The target is SpaK, a chaperone of the SPI-1 type III secretion system, from Erwiniaceae. The sequence used here may cover only one domain of the protein.

Target sequence: MDIDIATLVRESLRAGGCDASLLNNFDGHSTILLDFDGLSGILISVVDKQVVLWSQLCEYNSHVLSQVADRVLELLMEPVKYSVTGQLQIAREENVTVLKCVLEQDCLNEAMFGDALETFYLSLHKYCEVLR

The site is built around a helical stretch running from E118 to V130, which mixes charged side chains with nonpolar and aromatic ones. Nearby lie F36, L75 and a short loop from G17 to D19. The binder is an antibody Fv, numbered sequentially along each chain.

Starting design: VH: QVQLQQPGAELVKPGASVKLSCKASGYDFTDYKIHWVKQRPGHGLEWIGEIYPFSGKTNYNEKIQKKATLTADKSSSTAFMQLSSLTSEDSAVYYCARATFINALGVWGAGTTVTVSS VL: DILLTQSPAILSVSPGERVSFSCRASQSVSNRLHWYQQRTNGSPRLLIKYASTLVSGIPSRFSGSGSGTDFTLSINSVESEDIANYYCQQSYSKPWTFGSGTKLEIK

In silico complex, binder last:
Amino acid sequence: MDIDIATLVRESLRAGGCDASLLNNFDGHSTILLDFDGLSGILISVVDKQVVLWSQLCEYNSHVLSQVADRVLELLMEPVKYSVTGQLQIAREENVTVLKCVLEQDCLNEAMFGDALETFYLSLHKYCEVLR
Amino acid sequence: QVQLQQPGAELVKPGASVKLSCKASGYDFTDYKIHWVKQRPGHGLEWIGEIYPFSGKTNYNEKIQKKATLTADKSSSTAFMQLSSLTSEDSAVYYCARATFINALGVWGAGTTVTVSS
Amino acid sequence: DILLTQSPAILSVSPGERVSFSCRASQSVSNRLHWYQQRTNGSPRLLIKYASTLVSGIPSRFSGSGSGTDFTLSINSVESEDIANYYCQQSYSKPWTFGSGTKLEIK
């Protein structure tokens, strides 16, 4: 039952070409930050035995959000099969707007985790274009 | 199944312009950037620039920015490169390619051969 | 701009031999170096991404190594279908640049 999620994450990222130095502190109790040039980093956390992909989009500002709400809603309508909710989530975490996804248990293997991460990245890029 | 379709050849006169097309199929055109690469006979490969079809945002190799203009049409899933003020040095094969999300060029078109001839 | 120097310009080998292609960057590109094969009248084909990761569908006789400034592509047993030009390319900083290429010939 207790899959070594830290090992799964490390192996999936290595297979996708990630630099091993980015993984040096991950032990399943901390958060991995994947940093990309010119884009918000992707955070990988384990919460209540679930893998969560998430990223900080921008400082929370209800006026900015209302200006682009229709574009954000269009992005949210895209189905996301690797997500337990079937969609990505946009949420307020204190003073930050975040994009997040709780992965389906069925995606916790090397092949499907890599696909989920890529799809999350592609979506993140679009959200960043809308909110900046 | 992912494909980038380019016309095979274009013959143009010096000083003219040409608009090269790159039609994408087999994926969501807005998901990935399209890159353009030039190859002159007997020379290597030269990166021209990129476009993100979702937003239309471009990035150019500064040495050739004045020659090339990149656009994308979401409704036809087609990227375009317009080359202007053509000289014989612009005679080349021009490729479009799709990058992976971590910037390797994994899918290539067949290339369009542009011949600038008087 | 990051200059990629490939050597030699031409490699001439017999079938079944091991061959190595060299690519040297003018400054560190970390592991952001990729290798392409281009056969006569063909488009470039991605072989190796991130210095050493073999692309799905590429024969296992191809391998890549190196980091920073010195990179090597190897074919451990050359076949006749491997006759092509081979290019390295860096994606560490824009503008992206390619090496001048190495032509592989069969004796």

At the start, heavy-chain CDR-H1 faces the target's E118, L122 and K126, CDR-H2 gathers around E129, and CDR-H3 reaches F36 and Y121. The light chain touches G17. All structures and outcomes here are computed, with the effect of each replacement inferred from a predicted complex and never measured. Each trial modifies the incumbent, the best design so far, and is compared with it.

## Trial 1: heavy-chain 31 and 52

The heavy chain takes D to N at position 31, in CDR-H1, and Y to V at position 52, in CDR-H2. Predicted binding is much weaker, and the incumbent stays.

In the incumbent, D31 rests on the target's L122 and forms a salt bridge with K126, while Y52 lies against H125 and E129. Asparagine removes the charge, and valine removes the ring. Either loss could matter, but the variant has no reliable modelled placement in which to inspect them.

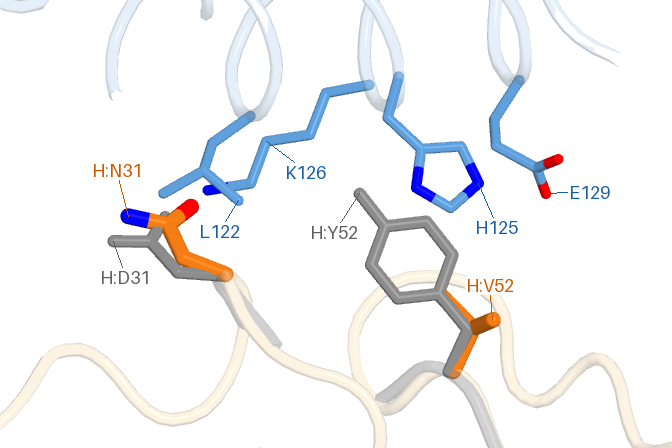
Heavy-chain Y to V at position 52 and D to N at position 31, overlaid on the incumbent's pose near L122, H125, K126 and E129, with old side chains gray, new ones orange and target residues blue. Here and below, any dashes link polar atoms that lie close in one sampled model; only those that persist from model to model count as bonds in the text.

## Trial 2: heavy-chain 101

Replacing F with P at position 101, in heavy-chain CDR-H3, leaves predicted binding about the same. The replacement is not kept.

F101 packs against the target's F36, E118 and Y121. Proline keeps the last two but falls short of F36, and heavy-chain K57 loses its salt bridge to E129. A small nonpolar ring apparently suffices to match the starting design.

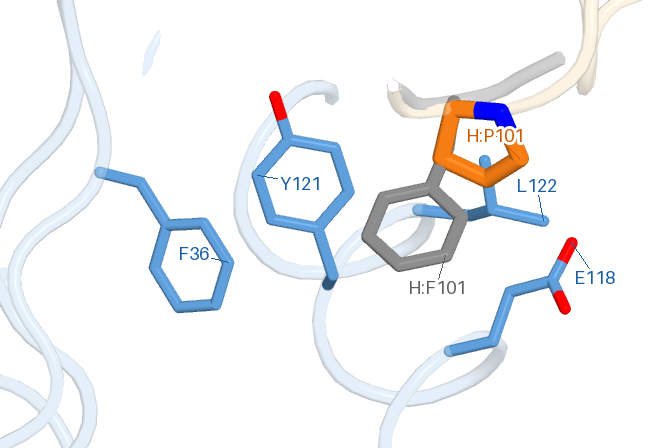
Heavy-chain F to P at position 101, with target F36, E118, Y121 and L122.

## Trial 3: heavy-chain 32 and light-chain 50

This trial pairs heavy-chain Y to K at position 32 with light-chain Y to L at position 50, in CDR-L2. The result is far weaker predicted binding, so both tyrosines remain.

Heavy-chain Y32 hydrogen-bonds to the target's E118 and covers L122, and light-chain Y50 lies on G17. Lysine might seem a good partner for E118, but it lacks a flat face for L122. Leucine likewise offers no ring to lay over a glycine. The variant docks too uncertainly to show which matters more.

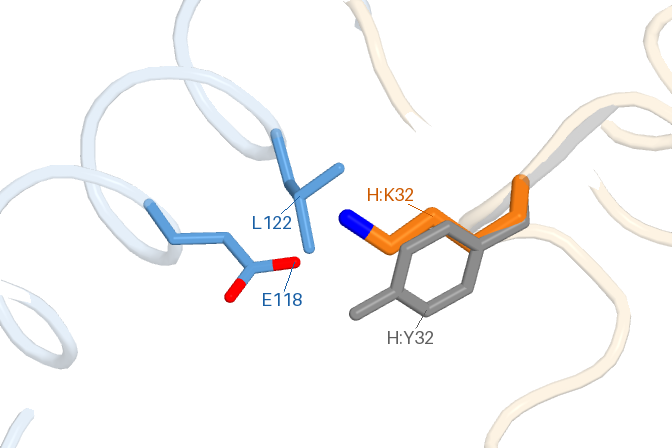
Heavy-chain Y to K at position 32, overlaid on the incumbent's pose beside target E118 and L122.

## Trial 4: heavy-chain 55 and light-chain 53

With heavy-chain S to R at position 55 and light-chain T to F at position 53, predicted binding is much weaker. Neither is carried forward.

Heavy-chain S55 sits against the target's E129 and hydrogen-bonds to it, while light-chain T53 only grazes A15 and G17. Both replacements add considerable bulk, so crowding is a possible cause, even though arginine's charge complements E129. No dependable pose emerges to check this.

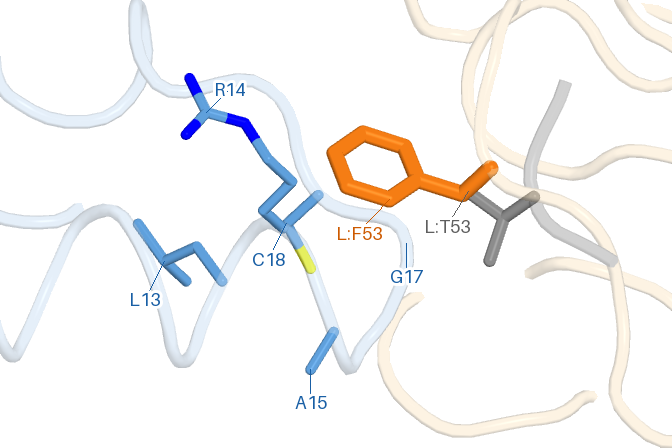
Light-chain T to F at position 53, near target L13, R14, A15, G17 and C18.

## Trial 5: heavy-chain 30 and 54

The heavy-chain replacements are T to Q at position 30 and F to E at position 54. Predicted binding comes out far weaker, and the incumbent holds.

T30 hydrogen-bonds to the target's K126, and F54 nestles among L75, K126, E129 and V130. Glutamate would bring a negative charge into a partly nonpolar patch beside E129, while glutamine changes the reach of the polar group at 30. The modelled placement is uncertain, and the two effects cannot be separated.

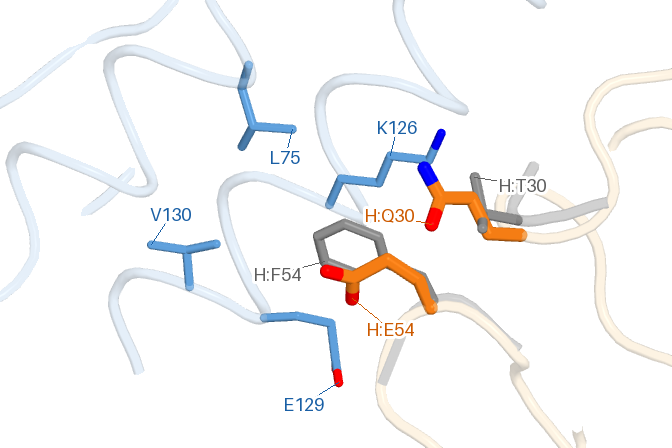
Heavy-chain F to E at position 54 and T to Q at position 30, overlaid on the incumbent's pose with target L75, K126, E129 and V130.

## Trial 6: heavy-chain 101

Heavy-chain F to W at position 101 makes predicted binding stronger, and this variant becomes the incumbent.

Tryptophan keeps the contacts with the target's F36, E118 and Y121 and extends to L117. Light-chain S30 also gains a hydrogen bond to D19. Since proline and phenylalanine perform alike, the benefit probably comes from the larger ring reaching nonpolar surface that neither covers.

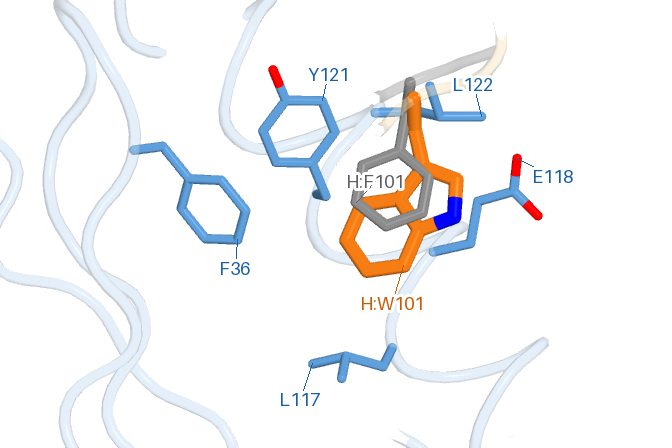
Heavy-chain F to W at position 101, with target F36, L117, E118, Y121 and L122.

## Trial 7: heavy-chain 32 and light-chain 30

Heavy-chain Y to F at position 32 comes with light-chain S to V at position 30, in CDR-L1. Together they give much weaker predicted binding and are discarded.

Each removes a hydroxyl that bonds to a target carboxylate: heavy-chain Y32 to E118, and light-chain S30 to D19. Those bonds may help anchor the antibody, as the variant finds no convincing pose, but neither is tested alone.

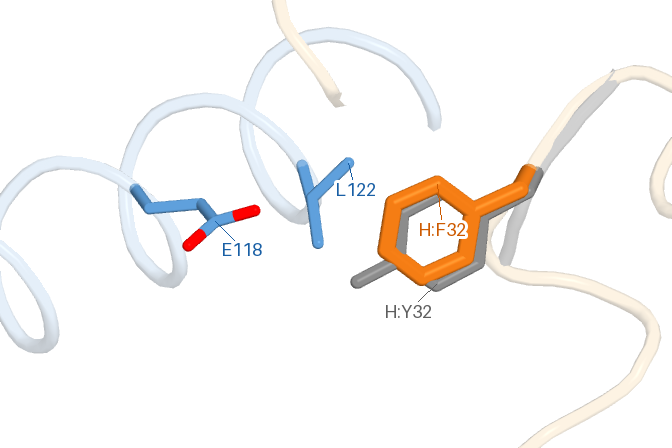
Heavy-chain Y to F at position 32, beside target E118 and L122.

## Trial 8: heavy-chain 57 and light-chain 31

The replacements are heavy-chain K to H at position 57 and light-chain N to T at position 31. Predicted binding is far weaker, leaving the incumbent in place.

In this incumbent, heavy-chain K57 only brushes the target's E129. Light-chain N31 hydrogen-bonds to the backbone of G17 and packs against D19. Histidine is shorter than lysine and mostly neutral, and threonine may not reach the backbone as asparagine does. With no trustworthy pose, both explanations are tentative.

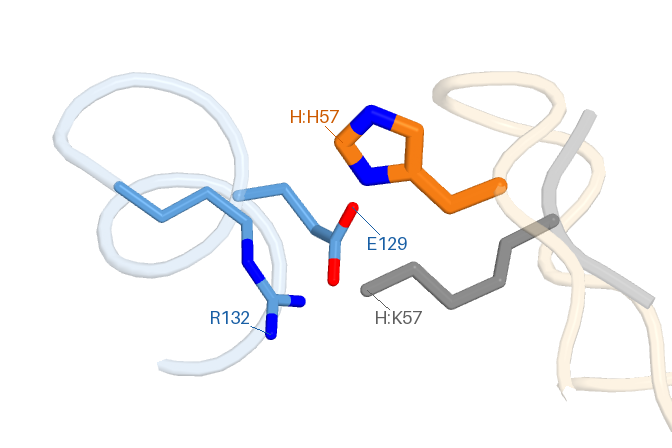
Heavy-chain K to H at position 57, near target E129 and R132.

## Trial 9: heavy-chain 57 and light-chain 32

Here heavy-chain K to R at position 57 joins light-chain R to K at position 32. Predicted binding is stronger, and both pass into the new incumbent.

Where lysine made marginal contact, heavy-chain R57 forms a salt bridge with the target's E129 and packs against E129 and R132. Its long reach and broad charged group may offset the nearby positive charge of R132. Light-chain position 32 shows no steady contact before or after in this comparison. The visible change is therefore at 57, though the pairing prevents assigning credit.

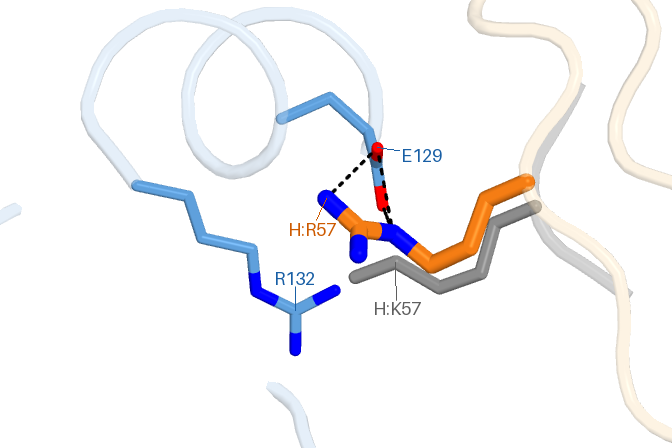
Heavy-chain K to R at position 57, with target E129 and R132.

## Trial 10: heavy-chain 33 and 104

The heavy chain receives K to E at position 33 and A to I at position 104, in CDR-H3. The pair yields stronger predicted binding and is carried forward.

K33 simply packs against the target's H125, whereas E33 hydrogen-bonds to it, a natural role for a carboxylate beside histidine. Neither residue at 104 touches the target steadily, so any effect there is probably indirect. Light-chain Y50 gains contact with D19, and heavy-chain Y52 loses a bond to the K126 backbone. Either replacement could contribute to the gain.

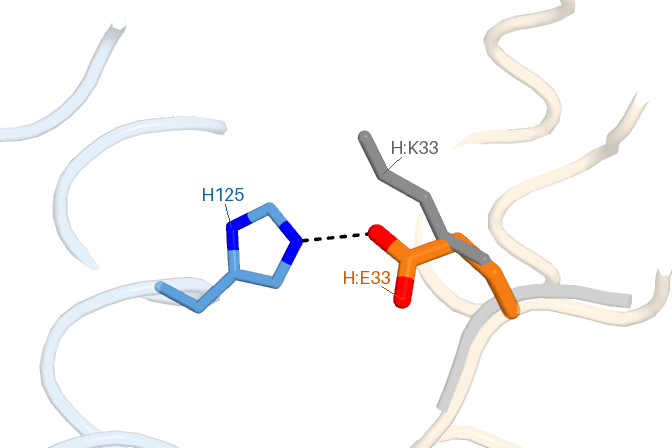
Heavy-chain K to E at position 33, beside target H125.

## Trial 11: heavy-chain 57 and 101

Making R to S at position 57 and W to F at position 101, both in the heavy chain, leads to weaker predicted binding. The incumbent is retained.

S57 hydrogen-bonds to the target's E129 and R132 but cannot form a salt bridge. F101 gives up L117, and heavy-chain E33 loses its bond to H125. The outcome fits the advantage of tryptophan in trial 6, although serine's share is unknown.

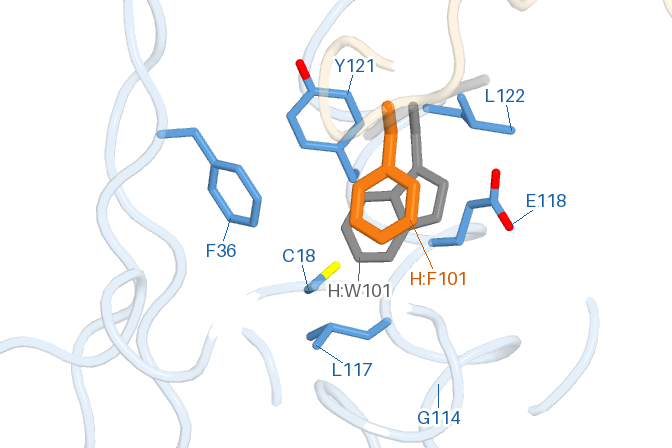
Heavy-chain W to F at position 101, with target residues including F36, L117, E118 and Y121.

## Trial 12: heavy-chain 54

The sole replacement is heavy-chain F to L at position 54. Predicted binding becomes much weaker, so phenylalanine stays.

Leucine still touches the target's K126 and E129 but loses L75 and V130. Heavy-chain T30 also loses its bond to K126, while E33 gains packing against H125. Being nonpolar is evidently not enough here: the position seems to need the ring's size and shape to reach L75 and V130.

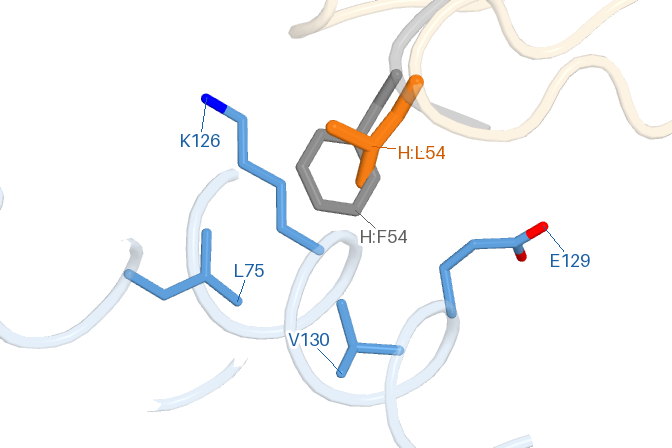
Heavy-chain F to L at position 54, among target L75, K126, E129 and V130.

## Trial 13: heavy-chain 30 and 52

For heavy-chain T to V at position 30 with Y to F at position 52, predicted binding is weaker. Both are dropped.

F52 preserves the packing against the target's H125 and E129. V30, although shaped like threonine, cannot hydrogen-bond to K126 and makes no steady contact. Heavy-chain D28 loses its salt bridge to K126 too. Disruption around that lysine is the likelier cause, but a role for the tyrosine hydroxyl is not excluded.

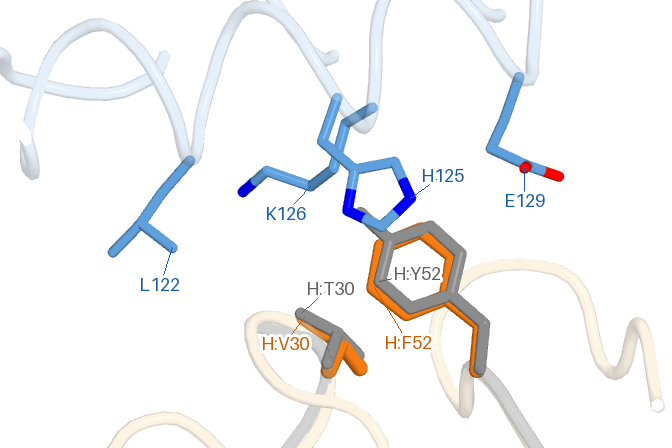
Heavy-chain Y to F at position 52 and T to V at position 30, with target L122, H125, K126 and E129.

## Trial 14: heavy-chain 33 and 104

Two heavy-chain side chains shorten, E to D at position 33 and I to V at position 104. Predicted binding is essentially unchanged, and the incumbent stays.

D33 scarcely reaches the target's H125, and V104, like isoleucine, has no steady contact. The hydrogen bond from E33 thus appears dispensable. The gain in trial 10 may instead reflect removing lysine, adding negative charge or enlarging residue 104.

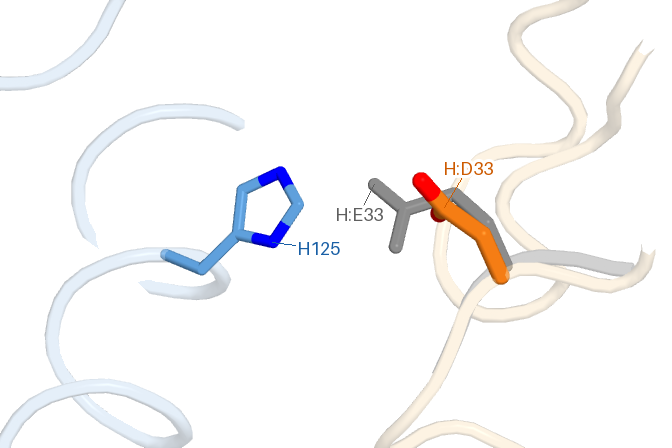
Heavy-chain E to D at position 33, beside target H125.

## Trial 15: heavy-chain 31 and light-chain 50

Heavy-chain D to P at position 31 accompanies light-chain Y to G at position 50. Predicted binding is weaker, and neither is kept.

Heavy-chain P31 packs against the target's L122 and K126 without a salt bridge. Heavy-chain D28 and T30 also lose their bonds to K126, and E33 its bond to H125. Light-chain Y50 covers G17, C18 and D19, whereas glycine hardly touches G17. New contacts from heavy-chain I102 and light-chain K49 to G16, and from light-chain S30 to D19, apparently do not compensate.

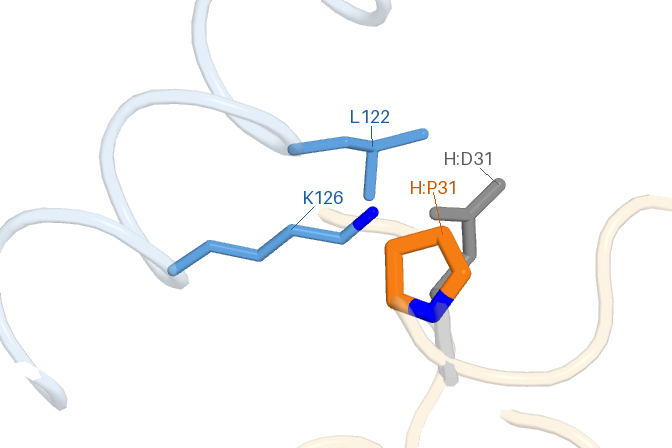
Heavy-chain D to P at position 31, with target L122 and K126.

## Trial 16: heavy-chain 52

Heavy-chain Y to W at position 52 leaves predicted binding roughly level, and tyrosine is retained.

Tryptophan adds the target's K126 to the contacts with H125 and E129. However, heavy-chain E33 loses its hydrogen bond to H125, and S55 its bond to E129. The extra packing and the lost bonds may cancel.

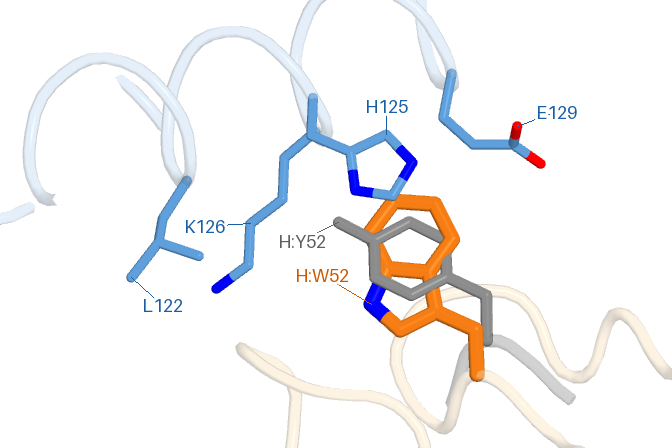
Heavy-chain Y to W at position 52, with target L122, H125, K126 and E129.

## The resulting design

The best design is the one from trial 10, with much stronger predicted binding than the start and a confidently modelled interface. It carries heavy-chain E33, R57, W101 and I104, plus light-chain K32. In its final model, that lysine forms a salt bridge with the target's D19, a contact not seen in trial 9.

Final design: VH: QVQLQQPGAELVKPGASVKLSCKASGYDFTDYEIHWVKQRPGHGLEWIGEIYPFSGRTNYNEKIQKKATLTADKSSSTAFMQLSSLTSEDSAVYYCARATWINILGVWGAGTTVTVSS VL: DILLTQSPAILSVSPGERVSFSCRASQSVSNKLHWYQQRTNGSPRLLIKYASTLVSGIPSRFSGSGSGTDFTLSINSVESEDIANYYCQQSYSKPWTFGSGTKLEIK

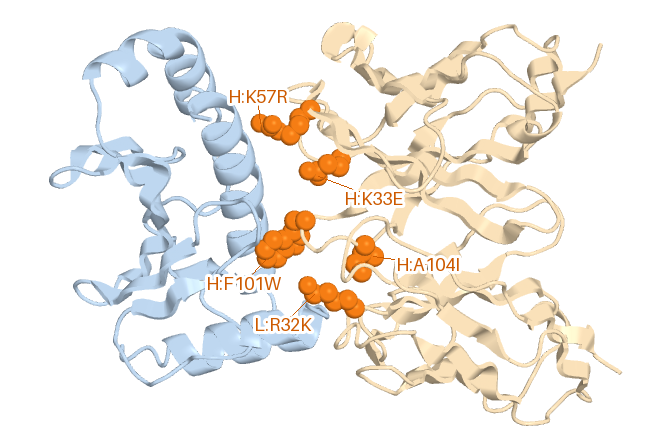
The final complex, with the target pale blue, the binder pale orange and side chains that differ from the start as orange spheres.

## What the predictions favor

The clearest preferences, each shown by a single replacement, are for heavy-chain aromatics: F54 reaching the target's L75 and V130, and W101 spanning F36, L117, E118 and Y121. Heavy-chain position 52 accepts Y or W against H125 and E129.

The remaining preferences rest on paired replacements and modelled contacts. In the heavy chain, the predictions favor D28, T30 and D31 around the target's K126, Y32 beside E118, an acidic residue at 33 near H125, and S55 with R57 at E129. In the light chain, they favor Y50 over the G17 to D19 loop, with polar residues at 30 to 32.

The changes to avoid are shrinking or charging heavy-chain position 54 and stripping polar partners from the target's K126, E118 or D19. Adding bulk at heavy-chain 55 and light-chain 53 together is also disfavored. Even replacements that look conservative, such as F to L, can greatly weaken predicted binding at this site.